The target was an aldolase/citrate lyase family protein from Trebonia sp.

Target sequence: MDSEYRPRRTCMSVPASSERFLAKARELAADEVMLDLEDSVAPAAKDTARDLAVGALKAGGWDGRLVAVRINGASTPWAYKDVIAVVEGAPGAVDSLVLPKVTSPSAVSWLDLLLGQAEQVAGLPPGA

Starting minibinder sequence: MKIIPELDDPDDSVRSRATIDRNAPPGTPSAVPARDADGRPILLIIRRREDGEFEWVEILLDQ

A model of the two together, with the target as the first chain:
């Protein structure tokens, strides 16, 4: 038995505050992995989760998968630090940033601008 | 890097997402299901203007 018959596009959400779950996520056969800094991470753990996520991204082992990071919402004091740390700390390792709880287009414009600046510092092509 | 705006619907168990290709030409639409302030289902069209800023257009779906 049995059940690997059906092809699928799967995404695993992993709380970045847990070294154990980060290590486990590398072993799984999911098509996508989302490292979560937001809803699955308590406020007191958000700075630590950011550091753990960057460390996990720098360590490698994500080849063959799409990697996303869900940052904290644009209105929080963690969001800008999340973006800078991921892009500059692990350049080229992340395919997408998930911006949660979007309520206006200005949040998207803000993230687009900040990403462009961080990509420039990291030596990445714009939108890469 | 792509941006994935994620919208919550407090009356729905599923968050809605779009994927924004930051290198797409201005005006390229990305569509995401959403609800307006009255809870009515809409399609939210997200696109970059010529000045580089993002804008949203709401299209009512239940008319």
């Amino acid at each position: 038995m049995d059940s690997e018959y059906r092809p699928r596009r799967t995404c695993m959400s992993v709380p970045a505050s847990s070294e154990r779950f980060l290590a486990k996520a590398r072993e799984l056969a999911a098509d996508e992995v989302m490292l979560d800094l937001e809803d699955s991470v308590a406020p007191a753990a958000k700075d630590t989760a950011r550091d753990l996520a960057v460390g996990a991204l720098k360590a490698g082992g994500w080849d063959g998968r799409l990697v996303a990071v869900r940052i904290n919402g644009a209105s929080t004091p963690w969001a800008y630090k999340d973006v800078i740390a991921v892009v500059e700390g692990a350049p080229g390792a992340v395919d997408s940033l998930v911006l949660p709880k979007v309520t206006s287009p200005s949040a998207v414009s803000w993230l687009d601008l900040l990403l462009g600046q961080a990509e420039q510092v990291a030596g990445l092509p714009p939108g890469a | 890097m792509k941006i994935i705006p994620e919208l919550d619907d407090p009356d729905d168990s599923v968050r809605s997402r779009a994927t924004i290709d930051r290198n797409a030409p201005p005006g390229t639409p990305s569509a995401v299901p959403a609800r307006d302030a009255d809870g009515r289902p809409i399609l939210l069209i997200i696109r970059r203007r010529e000045d580089g800023e993002f804008e949203w257009v709401e299209i009512l779906l239940d008319q």

All structures here were computed, and every verdict on binding is a prediction from a modelled interface, not a measurement.

## Step 1: Positions 3 and 56

With Ile3Asp + Trp56Ala, the modelled complex seemed far more loosely bound than the parent, the best design so far. No reliable binding mode emerged. In the parent, Ile3 in the binder's first strand lay against target helix residues Leu111, Asp112 and Leu115, while Trp56 in its fifth strand covered target Val102 through Pro105. Placing a carboxylate among leucines and removing a broad aromatic ring could each have been costly.

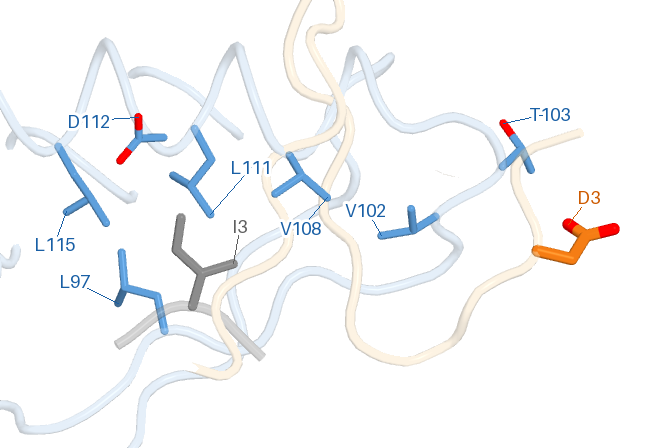
Ile3Asp overlaid on the parent's pose near target Leu111, Asp112 and Leu115, with the old side chain gray, the new one orange and target residues blue. In every panel, a dashed line is a polar contact in that particular model; a bond that most other predictions lack is treated as absent in the text.

## Step 2: Positions 6 and 17

After Glu6Asn + Arg17Lys, predicted binding deteriorated sharply. Asn6 preserved the first strand's backbone hydrogen bonds to target Leu99, Lys101 and Val102, but lost the glutamate's salt bridge to target Arg70 and its packing on Val98. In a binder loop, Lys17 made no lasting contact, where arginine had sat near the like-charged Arg70. Binder Arg15 also lost its salt bridge to target Glu38. Weaker charge pairing was a plausible cause.

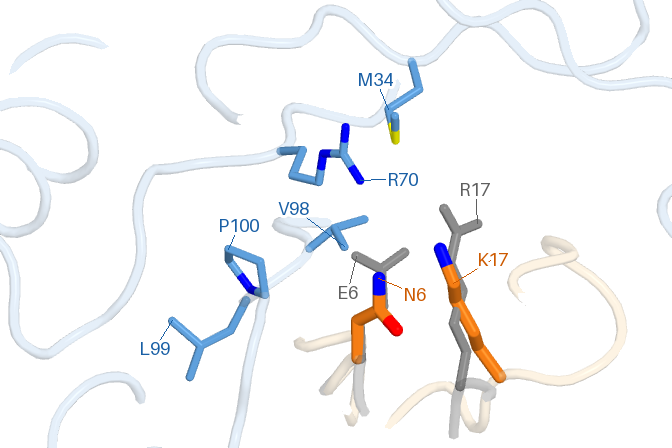
Glu6Asn + Arg17Lys beside target Arg70, Val98 and Leu99.

## Step 3: Positions 2 and 6

Lys2Leu + Glu6Asn seemed to hurt predicted binding badly, and the binder could not be placed with confidence. Lys2, also in the first strand, had touched target Ser96 and formed backbone hydrogen bonds with Asp95 and Leu97. This repeat loss with Asn6 cast suspicion on the missing negative charge, though Leu2 may have contributed.

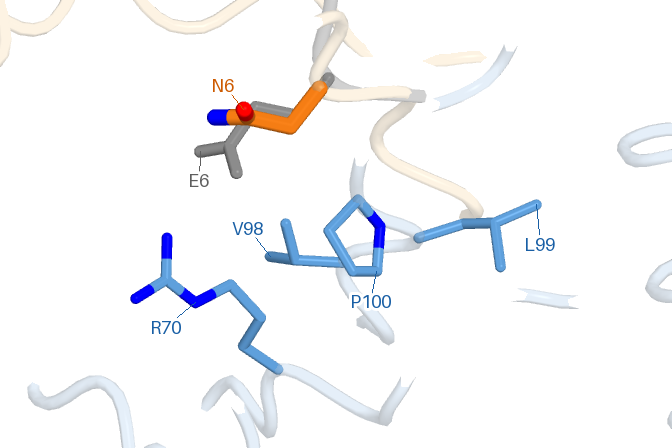
Glu6Asn near target Arg70 and Val98.

## Step 4: Positions 23 and 53

Following Asn23Arg + Glu53Leu, predicted affinity improved, and this variant became the parent. Binder loop residue 23 traded a hydrogen bond to the backbone of target Pro126 for packing against Gly127. In the fifth strand, Leu53 only grazed target Ser109, to which glutamate had hydrogen bonded. Those hydrogen bonds appeared dispensable, but the contacts did not explain the gain.

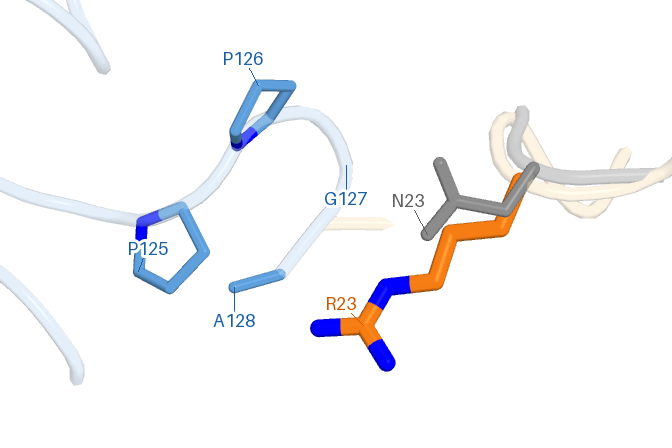
Asn23Arg beside target Pro126 and Gly127.

## Step 5: Positions 17 and 54

With Arg17Glu + Phe54Tyr, the modelled complex seemed more loosely bound, so the parent stayed. Tyr54, in the fifth strand, retained packing on target Val108 and Asp112 and a backbone hydrogen bond to Ser109. It added packing on Ser109 and a hydrogen bond to Asp112, while binder Arg48 lost its salt bridge to that aspartate. Glu17 removed a positive charge near target Arg70 but found no steady partner. Neither change could be singled out.

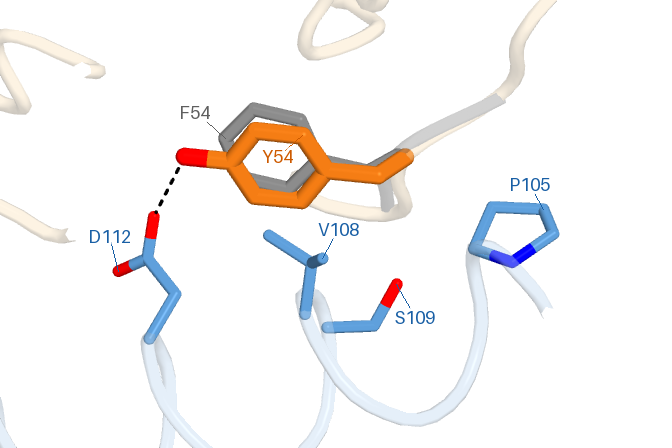
Phe54Tyr against target Val108, Ser109 and Asp112.

## Step 6: Positions 2 and 17

After Lys2Leu + Arg17Leu, computed binding fell steeply. Leu2 reproduced the lysine's contacts with target Asp95, Ser96 and Leu97, Leu17 had no stable contact, and binder Ile20 gained packing on target Val108. These contacts offered no explanation for so large a drop.

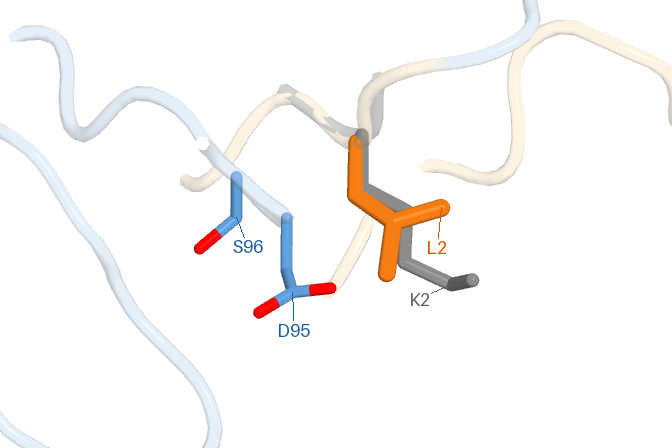
Lys2Leu next to target Asp95 and Ser96.

## Step 7: Positions 4 and 22

Ile4Asp + Arg22Val appeared very harmful to predicted binding and left no dependable pose. Binder Ile4 had paired through its backbone with target Leu97 and Leu99 while packing on Ser96 and Val98. Arg22 had reached from a binder loop to form salt bridges with target Asp112 and Glu119. Aspartate is poorly suited to a strand and valine cannot pair with acids, so either change might have been responsible.

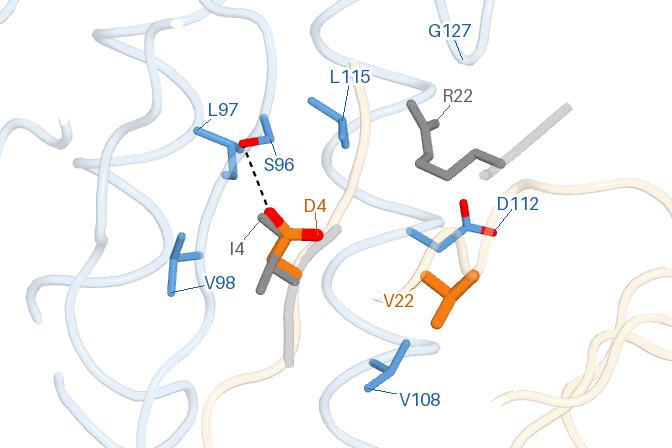
Ile4Asp + Arg22Val with target Ser96, Val98, Asp112 and Leu115.

## Step 8: Positions 20 and 54

Following Ile20Glu + Phe54Met, predicted affinity was greatly reduced, and the placement became uncertain. Ile20, in the binder's second strand, had only brushed target Val108, whereas Phe54 had rested on Val108 and Asp112. A new charge near that hydrophobic spot, or the loss of a rigid ring, may have unsettled the fit.

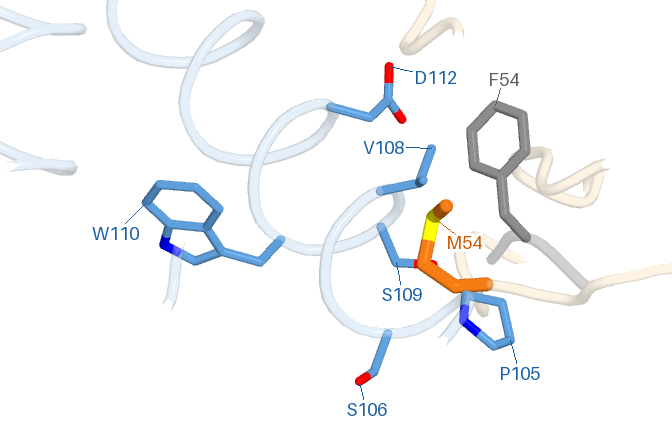
Phe54Met overlaid on the parent's pose near target Val108, Ser109 and Asp112.

## Step 9: Positions 3 and 5

With Ile3Tyr + Pro5Val, the modelled complex seemed much looser. Tyr3 kept the isoleucine's contacts, reached target Leu97 and Val108, and hydrogen bonded to Asp112. Further along the first strand, Val5 added target Val108 to the proline's contact with Val102. However, binder Met1 lost target Val87, and binder Ile4 lost target Ser96. The bulky ring may have displaced the strand, a reminder that extra local contacts need not mean a better fit.

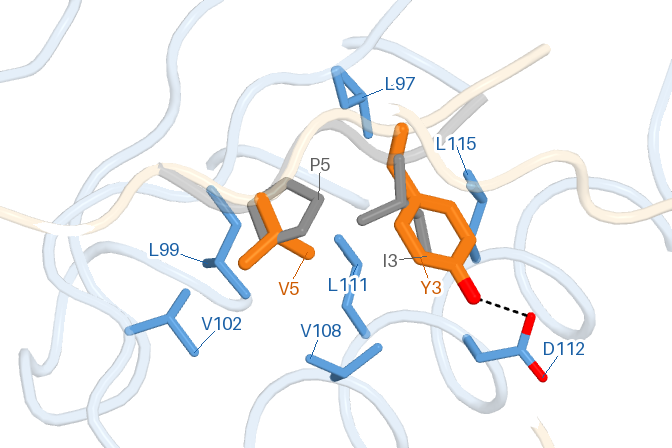
Ile3Tyr + Pro5Val among target Leu97, Val102, Val108 and Asp112.

## Step 10: Positions 33 and 54

After Pro33Val + Phe54Tyr, predicted binding improved, and both changes entered the parent. Position 33, in the binder's third strand, made no steady target contact before or after. Tyr54 again packed on target Ser109 and hydrogen bonded to Asp112, a natural partner for its hydroxyl, while binder Arg48 again lost its salt bridge. The contrast with step 5 suggested that Glu17 had hurt, that Val33 helped indirectly, or both.

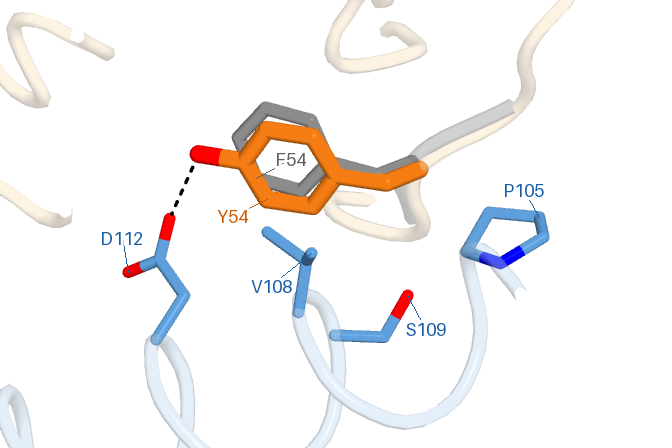
Phe54Tyr beside target Ser109 and Asp112.

## Step 11: Positions 54 and 56

Tyr54Met + Trp56Gln seemed to damage predicted binding severely. Met54 still packed along the target helix, now including Pro105, but could not supply the hydrogen bond to Asp112. Gln56 touched only Pro105, giving up the tryptophan's coverage of target Val102, Thr103 and Ser104. Together with steps 1 and 8, this suggested that the surface preferred broad aromatic side chains.

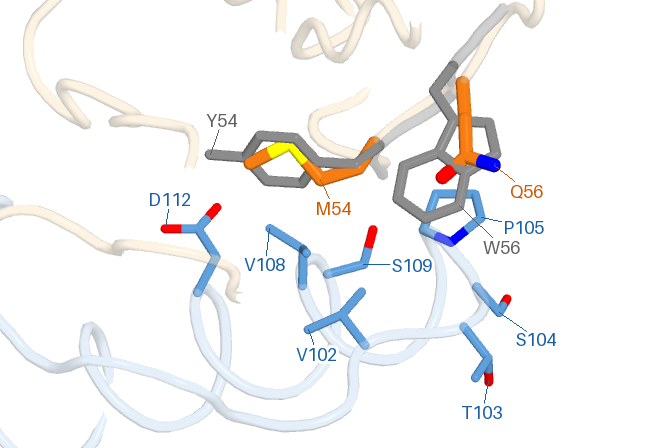
Tyr54Met + Trp56Gln facing target Val102 through Pro105, Val108 and Asp112.

## Step 12: Positions 6 and 22

Following Glu6Asp + Arg22Tyr, predicted affinity dropped heavily, with no convincing binding mode. Asp6 retained the negative charge but may have been too short to reach target Arg70. Tyr22 could not replace the arginine's salt bridges to target Asp112 and Glu119. Their separate costs remained unknown.

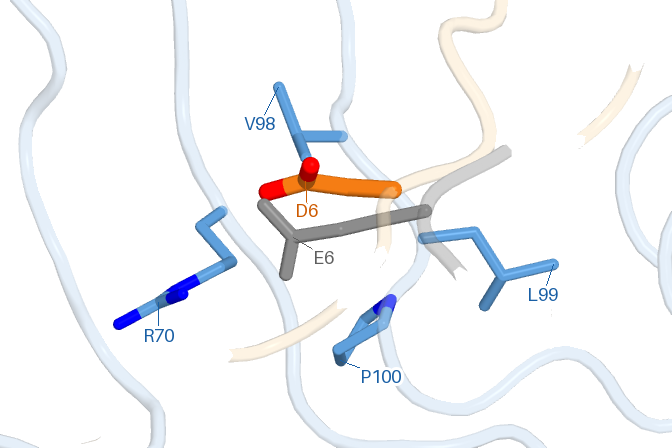
Glu6Asp near target Arg70 and Val98.

## Step 13: Positions 3 and 23

With Ile3Asn + Arg23Tyr, the complex was predicted to be far more loosely bound, and its arrangement was unresolved. In this parent, Ile3 nestled against target Val108, Leu111, Asp112 and Leu115, while Arg23 touched only Gly127. A polar amide in that largely hydrophobic patch was the likelier culprit, although it was not tested alone.

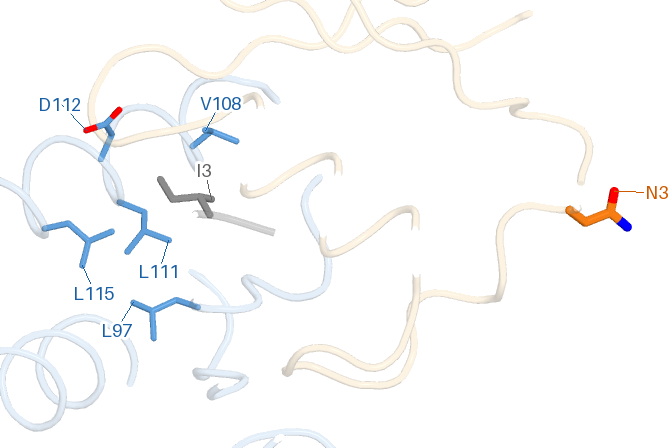
Ile3Asn overlaid on the parent's pose near target Val108, Leu111 and Leu115.

## Step 14: Positions 22 and 23

After Arg22Lys + Arg23Ile, modelled binding deteriorated greatly, and no trustworthy pose was found. Lysine kept the charge but lacked the broad guanidinium group with which binder Arg22 had engaged target Asp112 and Glu119. Charge alone may have been insufficient, or the branched Ile23 may have disturbed the binder loop beside target Gly127.

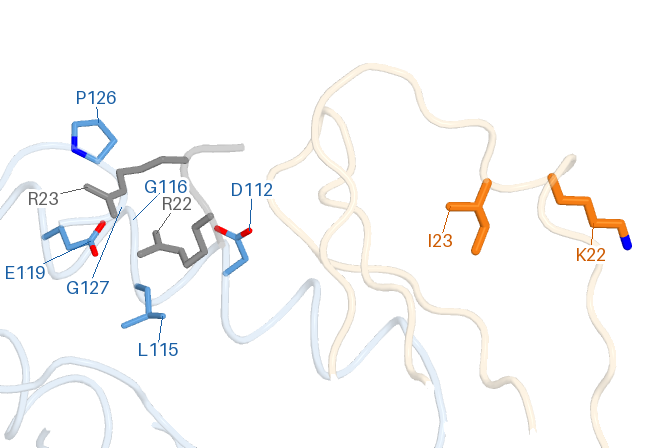
Arg22Lys + Arg23Ile overlaid on the parent's pose near target Asp112, Glu119 and Gly127.

## Step 15: Positions 1 and 4

Met1Lys + Ile4Val looked strongly detrimental to predicted binding. At the binder's N-terminus, methionine had packed against target Val87, Val94, Ser96 and Leu97, with backbone hydrogen bonds to Gly127 and Ala128. Lys1 merely touched Ala128. Val4 preserved the strand pairing and contact with target Val98 but no longer packed on Ser96 or Leu97. Vacating the methionine's hydrophobic site probably mattered, and the shorter valine may have added to the loss.

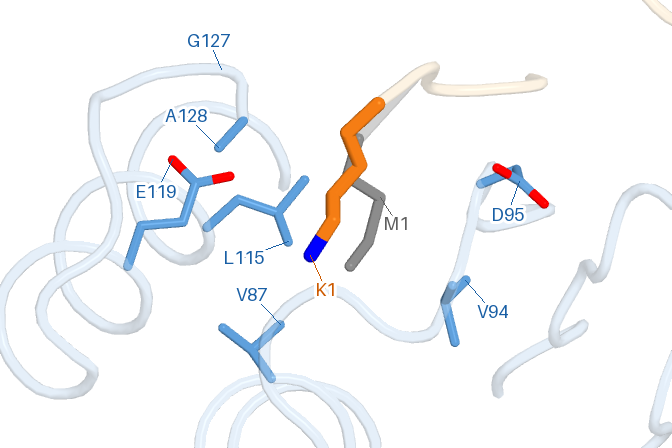
Met1Lys near target Val87, Val94 and Ala128.

## Step 16: Positions 8 and 16

Following Asp8Lys + Ser16Pro, predicted affinity rose, and the pair was carried forward. Just beyond the binder's first strand, Asp8 had scarcely touched target Lys101. Lys8 packed on Lys101 and Thr103 and formed a backbone hydrogen bond with Val102. Binder Leu7 also gained target Val102, and binder Arg17 gained target Val98. The strand pairing thus seemed to extend, despite the neighbouring lysines. Pro16 made no steady target contact but may have helped by stiffening its loop.

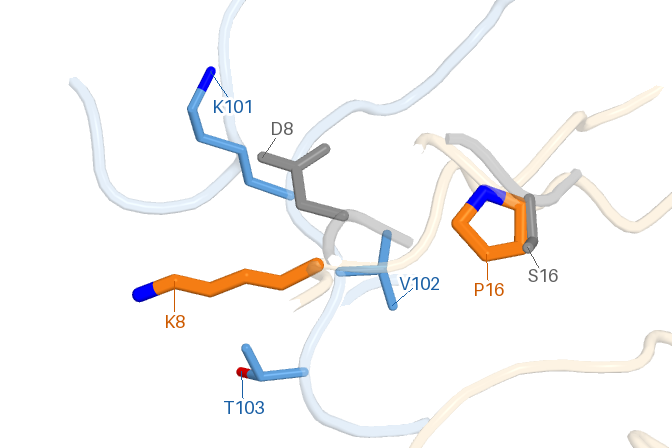
Asp8Lys + Ser16Pro, shown with target Lys101, Val102 and Thr103.

## Step 17: Positions 5 and 17

With Pro5Phe + Arg17Asn, the modelled complex seemed about as tightly bound, and the parent was retained. Phe5 packed on target Val102 and Val108, as proline did in this parent. Asn17 gave up both the contact with target Val98 and the like-charge approach to Arg70. Neither original residue appeared indispensable, although opposing effects could have cancelled.

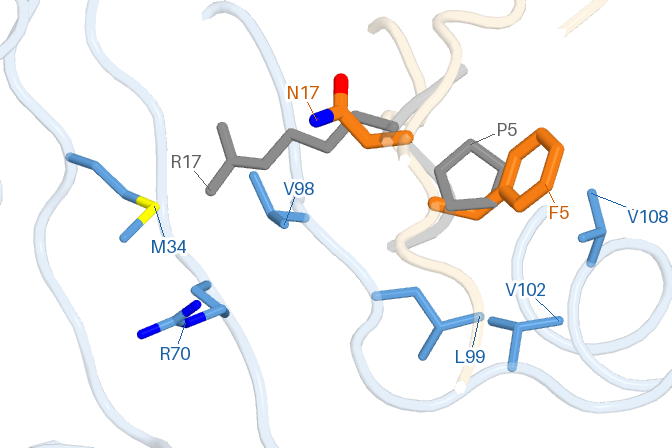
Pro5Phe + Arg17Asn with target Arg70, Val98, Val102 and Val108.

## Step 18: Positions 5 and 15

After Pro5Glu + Arg15Asn, predicted binding weakened drastically, leaving the parent in place. Glu5 still touched target Val102 and Val108, but now set a charge against nonpolar side chains. In the binder loop, Asn15 lost the arginine's salt bridges to target Glu38 and Asp39. Either effect could account for the decline.

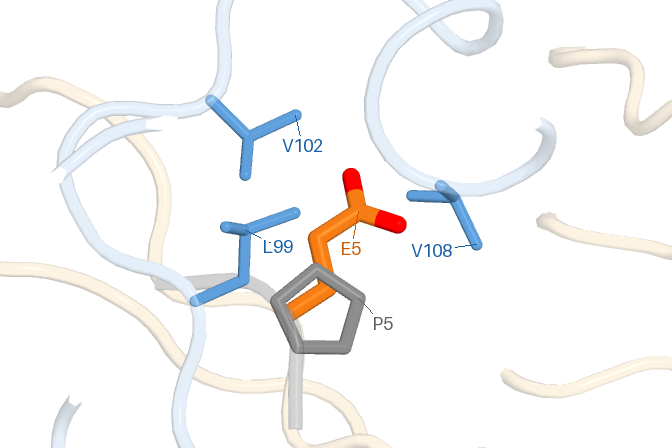
Pro5Glu beside target Val102 and Val108.

## What this target wants from a binder

The best design came from step 16 and was predicted to bind far better than the start, with a confidently modelled interface. It carried Asp8Lys + Ser16Pro + Asn23Arg + Pro33Val + Glu53Leu + Phe54Tyr.

Final sequence: MKIIPELKDPDDSVRPRATIDRRAPPGTPSAVVARDADGRPILLIIRRREDGLYEWVEILLDQ

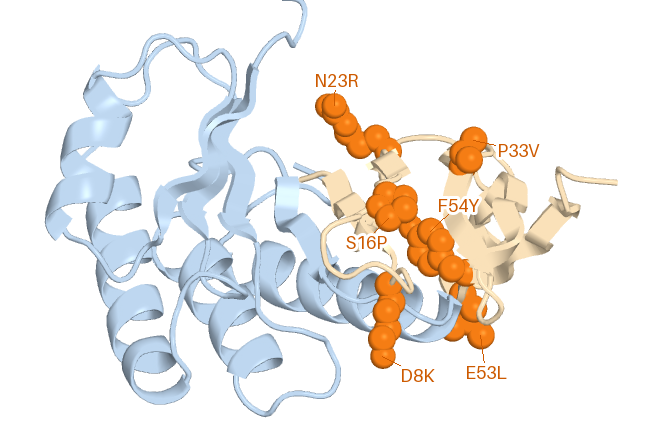
The final complex, with the target pale blue, the binder pale orange and side chains that differ from the start as orange spheres.

Because changes came in pairs, individual preferences remained inferences. The predictions favored a binder strand paired along target Asp95 through Val102, with Lys8 extending the contact. They favored nonpolar side chains along it: Met1 against target Val87 and Val94, Ile3 against Leu111 and Leu115, Ile4 against Val98, and proline or phenylalanine at binder position 5 against Val102 and Val108. They also favored binder Tyr54 over the target helix at Asp112, and binder Trp56 across target Val102 through Pro105.

Around this core, the predictions favored long, complementary charges: binder Glu6 for target Arg70, binder Arg15 for target Glu38 and Asp39, and binder Arg22 for target Asp112 and Glu119. They argued against charged or polar residues at the hydrophobic sites, extra bulk at binder position 3, loss of the aromatic rings, and even conservative replacements of binder Glu6 or Arg22.